# Editing a minibinder against bacterial tRNA-specific adenosine deaminase

Target, bacterial tRNA-specific adenosine deaminase: MNIEKDIFFMKQALREARQAYDEDEVPVGCVIVKDNKIIARGHNTIEKLQDPTAHAEILCIGAAAQYLENWRLVDTVLYCTLEPCLMCAGAIQQARVRRIVWAAPDLRLGAGGSWINVFTEKHPFHRVECFSGICREESEQLMKQFFIEKRKEKREK

Starting binder: RATARALAAGDEGVTNEELFDLLDELIRAYPDNPDFAFYREFFQETRKIFSPLFFFEMMRNNVPVDLDEFARQ

The structures and binding effects below are a prediction model's presumably sensible guesses, and none was measured.

## Helices 3 and 4 around target F8

The first design, F42M+R47S+K48E, was expected to be a much stronger binder and became the parent. Binder M42 kept the phenylalanine's contacts with target F8 and K11 and also reached Q12, while binder F55 gained contact with F8. A flexible methionine may fit this spot better than a rigid ring. Binder positions 47 and 48 made no lasting target contact, though their edits could have contributed indirectly.

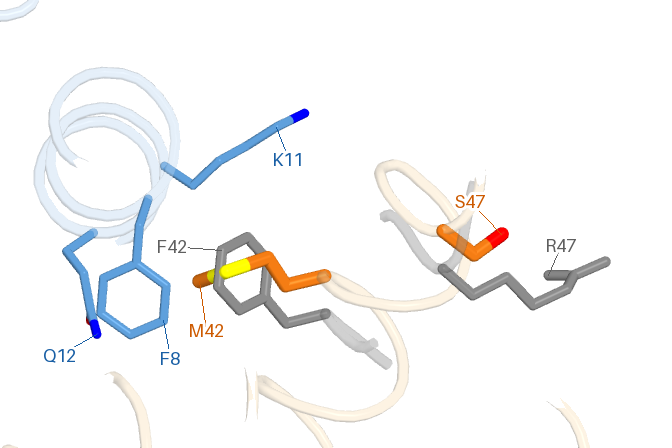
F42M and R47S with target F8, K11 and Q12, showing old side chains in gray, new ones in orange and target residues in blue. Here and below, any dashes link polar atoms that lie close in one sampled model; the text counts only contacts that most of the models share.

Predicted affinity fell sharply with F54K+N62I. Binder F54 had rested against target E4 and K5, whereas lysine only grazed N2 and E4. Binder I62 touched target F8, K37 and I38 but could not make asparagine's hydrogen bonds to the backbone of N36 and I38, which may have left polar groups without partners.

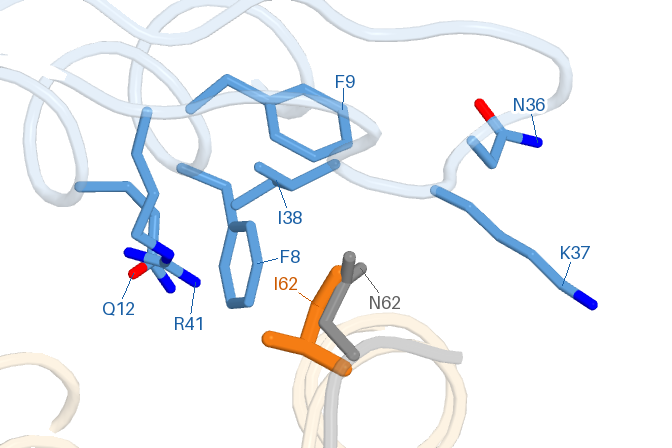
N62I near target F8, N36, K37 and I38.

T46V+M58Q was predicted to be very harmful. Binder V46, like the threonine, only brushed target I7 and K11. The bigger change was at binder 58, where methionine had spanned target K5, F8 and F9 and glutamine kept only F8. A polar amide probably suits that aromatic patch poorly.

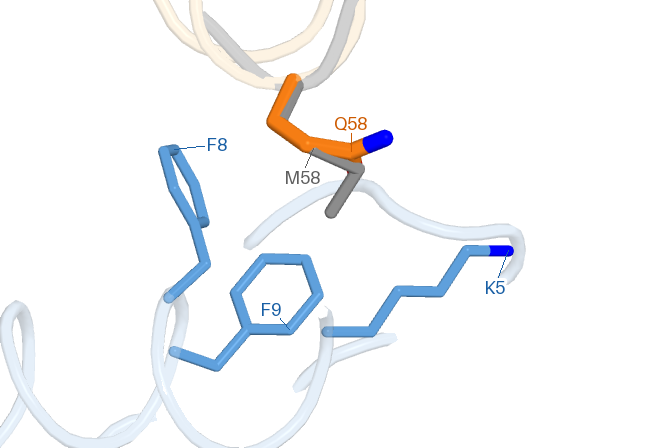
M58Q with target K5, F8 and F9.

M42I+T46W+F54Y was expected to give a far weaker binder. The complex could not be placed reliably, so the new contacts are unknown. Branching at binder 42 and a bulky indole one turn away might have crowded the surface around target K11.

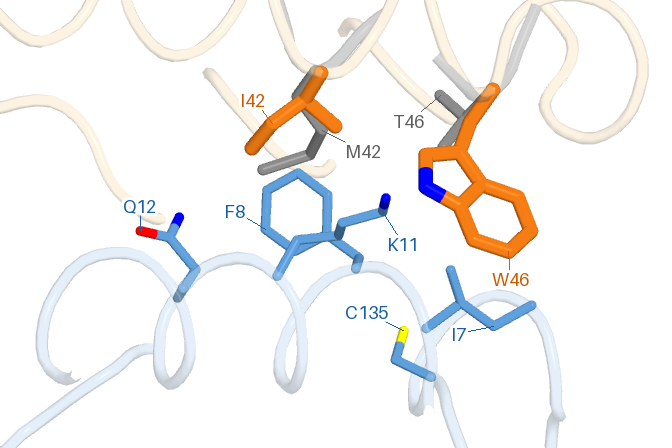
M42I and T46W laid onto the parent's pose, near target I7, F8, K11 and Q12.

Y39L+M58V was predicted to weaken binding greatly. Binder L39 still met target F8, but lost tyrosine's packing and hydrogen bond with Q12. The shorter V58 retained target F8 and F9 without reaching K5. Binder F38 also lost its packing against target Q12, as did N62 against target I38, suggesting that both helices sat less snugly.

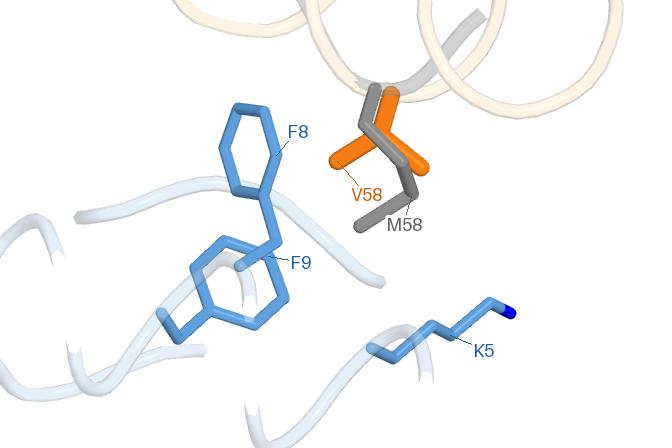
M58V with target K5, F8 and F9.

With M58F+D68E, predicted affinity dropped steeply. Binder F58 kept target K5, F8 and F9 and added N36, while binder F54 lost K5 and position 68 stayed off the interface. The ring may have displaced its neighbor, but the contacts do not readily explain so large a drop.

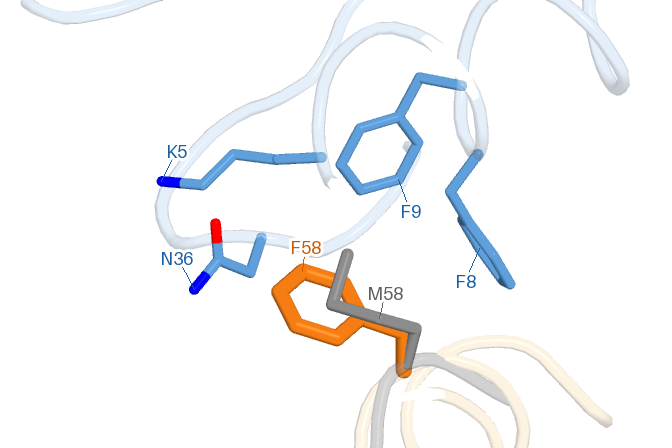
M58F with target K5, F8, F9 and N36.

F55W+M58L was predicted to be highly damaging, and no trustworthy arrangement of the complex emerged. In the parent, both binder residues leaned on target F8. Enlarging one and branching the other may have spoiled their fit around that ring, even though both stayed hydrophobic.

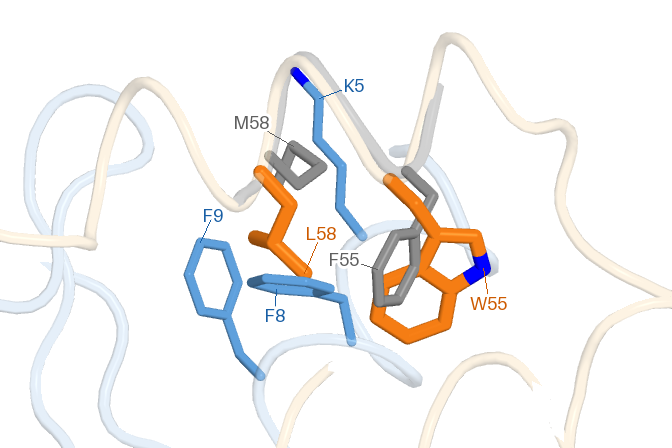
F55W and M58L laid onto the parent's pose, with target K5, F8 and F9.

## The connecting loop and its neighbors

I49T+D68E was predicted to be harmless but no improvement, so the parent stayed. Binder T49 gave up isoleucine's contact with target I7 and only skimmed E4, while binder T46 settled against target K11, perhaps compensating. E68 again made no steady contact. Its apparent tolerance here points to M58F as the likelier problem in M58F+D68E.

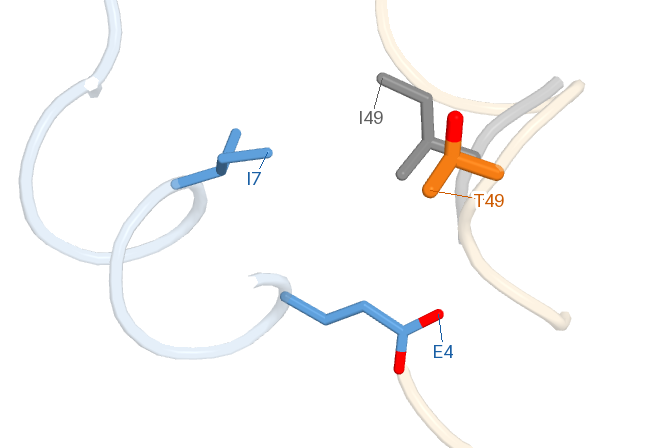
I49T with target E4 and I7.

Predicted affinity rose with F50I+N61A, and both edits were carried forward. Binder I50 touched target E4, I7 and F8 as phenylalanine had, and position 61 remained at the fringe of target N36 and K37. The changes lay nearby: binder T46 met target K11, F54 reached target N2, and S51 formed a backbone hydrogen bond with target E4, although M58 lost target K5. A smaller residue at 50 may have let the loop seat better, but the edits were not tried separately.

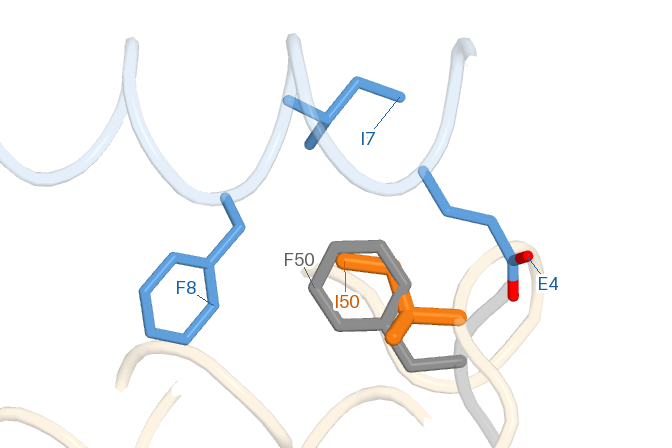
F50I with target E4, I7 and F8.

S51N+F55K was expected to bind far more weakly than this new parent. The binder's placement was too uncertain to tell whether the backbone bond at 51 survived. Replacing binder F55 put a charge where a ring had met target F8, a plausible source of the loss.

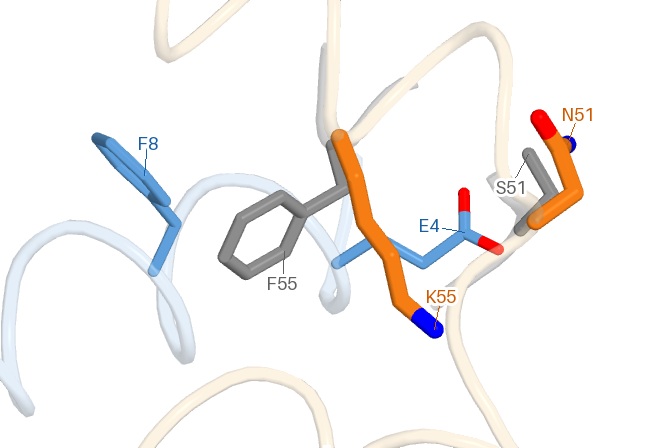
S51N and F55K laid onto the parent's pose, with target E4 and F8.

M42I+I50F lowered predicted affinity by a wide margin. Binder I42 kept target K11 but lost F8 and Q12, consistent with a shorter reach than methionine's. With phenylalanine back at 50, the contacts recently gained by binder T46, S51 and F54 disappeared, supporting the idea that I50 helped seat the loop.

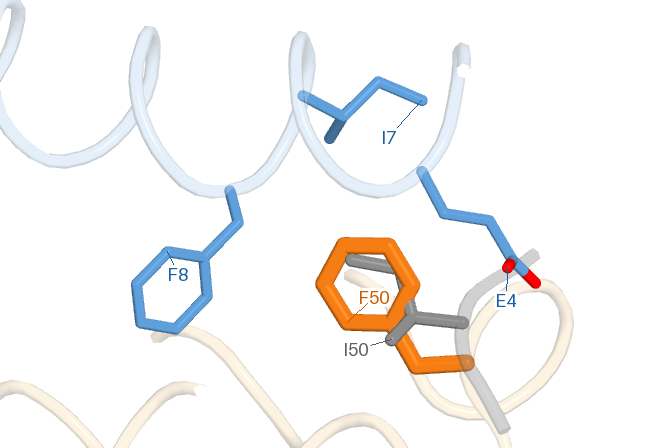
I50F with target E4, I7 and F8.

T46N+I49V was predicted to weaken binding. Binder V49 preserved the contact with target I7, whereas position 46 shifted from target K11 to I7. Binder M42, I50 and F54 lost target Q12, F8 and N2, respectively. The more polar asparagine may have unsettled this packing, though this design alone could not separate the edits.

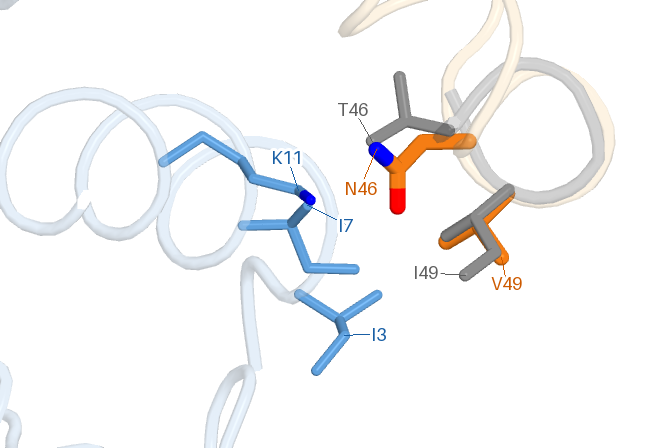
T46N and I49V with target I3, I7 and K11.

## The hydrophobic center and its rim

A37R+M42F+M58F was predicted to be severely harmful and yielded no dependable binding geometry. Binder A37 had made no steady target contact, while both methionines had lain against target F8. Stiff rings at both positions probably fitted poorly, in line with the earlier designs carrying either one.

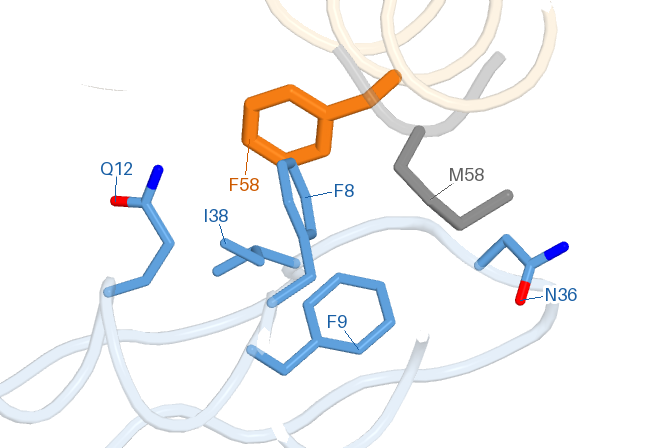
M58F with target F8, F9, Q12, N36 and I38.

A much weaker binder was also expected from M42R+F54W+F55L. Its position on the target was unresolved, leaving only the old contacts as clues. Binder M42 and F55 had both touched target F8, and F54 had covered target N2, E4 and K5. Adding a charge at the center while reshaping both aromatics may have disrupted that surface.

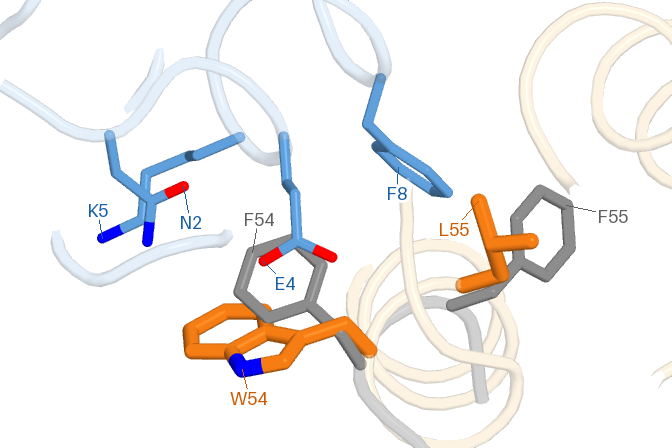
F54W and F55L laid onto the parent's pose, with target N2, E4, K5 and F8.

I49V+P64D was predicted to strengthen binding, and this design became the parent. Binder V49 met target I7 as isoleucine had, and neither residue at binder 64 made steady contact, so the contacts do not explain the gain. The result does make T46N the likelier cause of the decline with T46N+I49V.

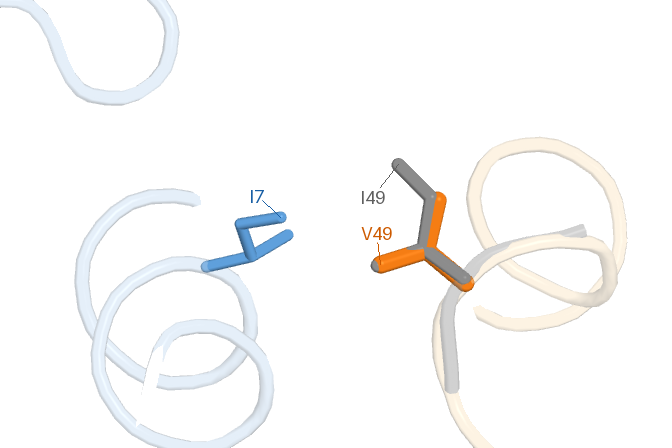
I49V with target I7.

Predicted affinity fell heavily with M42F+A61N, which restored two starting residues. Binder F42 kept target F8 and K11 but lost Q12, while position 61 stayed marginal. Binder T46, V49 and I50 also lost target K11, I7 and F8, respectively, as though the ring were propping the end of helix 3 and the loop away from the target.

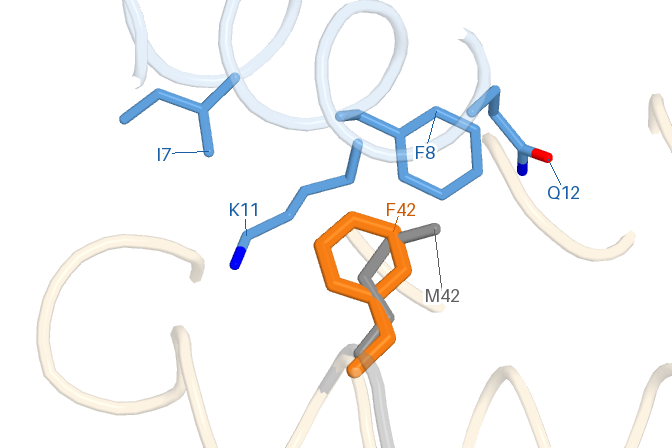
M42F with target I7, F8, K11 and Q12.

F38Y+I50K was predicted to weaken binding drastically, with no reliable model of the complex. Binder I50 had lain against target E4, I7 and F8, and a lysine would probably suit the latter two poorly despite the nearby acid. The effect of adding a hydroxyl to binder F38, beside target Q12 and R15, could not be separated out.

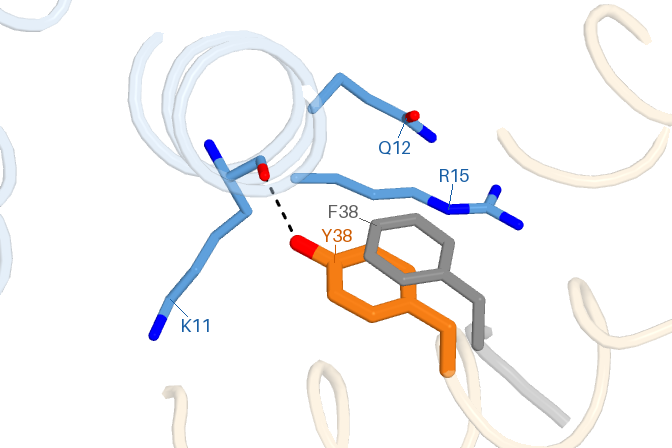
F38Y with target K11, Q12 and R15.

F38E+E45S+F54M was expected to be a far weaker binder. Binder E38 formed a salt bridge with target R15 but lost the ring's contact with Q12. Binder S45 removed a like-charge approach to target E138 at the cost of a salt bridge to K11, and M54 no longer reached target N2. Target Q12 also lost its hydrogen bond with binder Y39 and its contact with M42. The new ion pair apparently could not repay these losses.

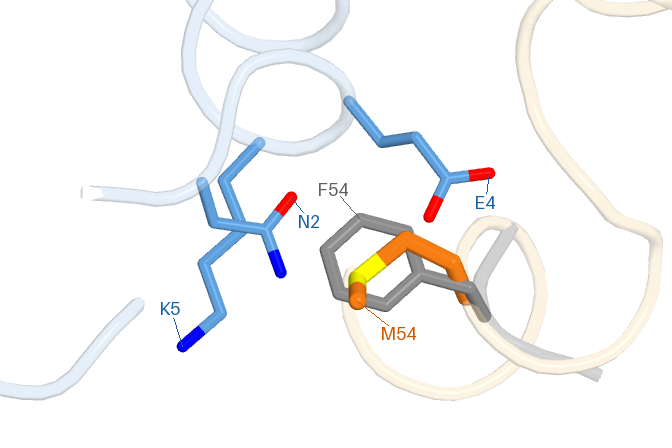
F54M with target N2, E4 and K5.

## The whole interface

The best design carried F42M+R47S+K48E, F50I+N61A and I49V+P64D. It was predicted to bind much more strongly than the starting binder, with a confidently modelled interface.

Final binder: RATARALAAGDEGVTNEELFDLLDELIRAYPDNPDFAFYREMFQETSEVISPLFFFEMMRANVDVDLDEFARQ

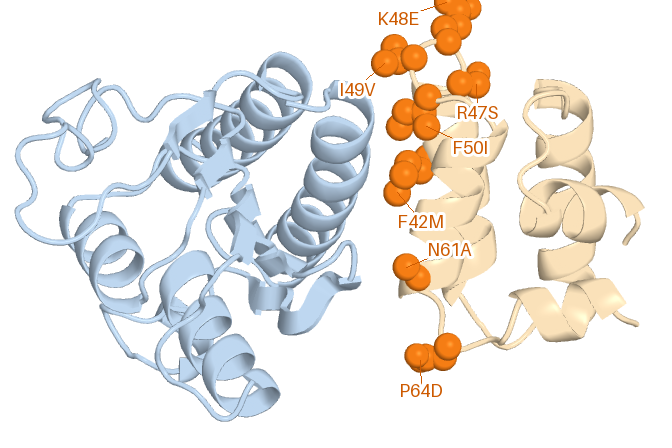
The final complex, with the target in pale blue, the binder in pale orange and side chains that differ from the start as orange spheres.

The predictions favored a close hydrophobic fit around target F8, supplied by binder Y39, M42, I50, F55 and M58. That meant flexible methionines at 42 and 58, a compact aliphatic residue at 50, and phenylalanine at both 55 and neighboring 54. Binder 49 was more forgiving, with isoleucine, valine and threonine all appearing tolerable.

Around that center, the favored design kept binder F38 against target Q12 and R15, and T46 against target K11. It retained hydrogen bonds from binder Y39 to target Q12 and from N62 to the target backbone at N36 and I38, plus the backbone bond between S51 and target E4. Acidic binder D35 and E45 paired with target R15 and K11.

The predictions disfavored charged or polar replacements beside target F8, rings or branched side chains in place of the methionines, and edits that gave up those hydrogen bonds. Because every design combined edits, these preferences for individual positions remain inferences.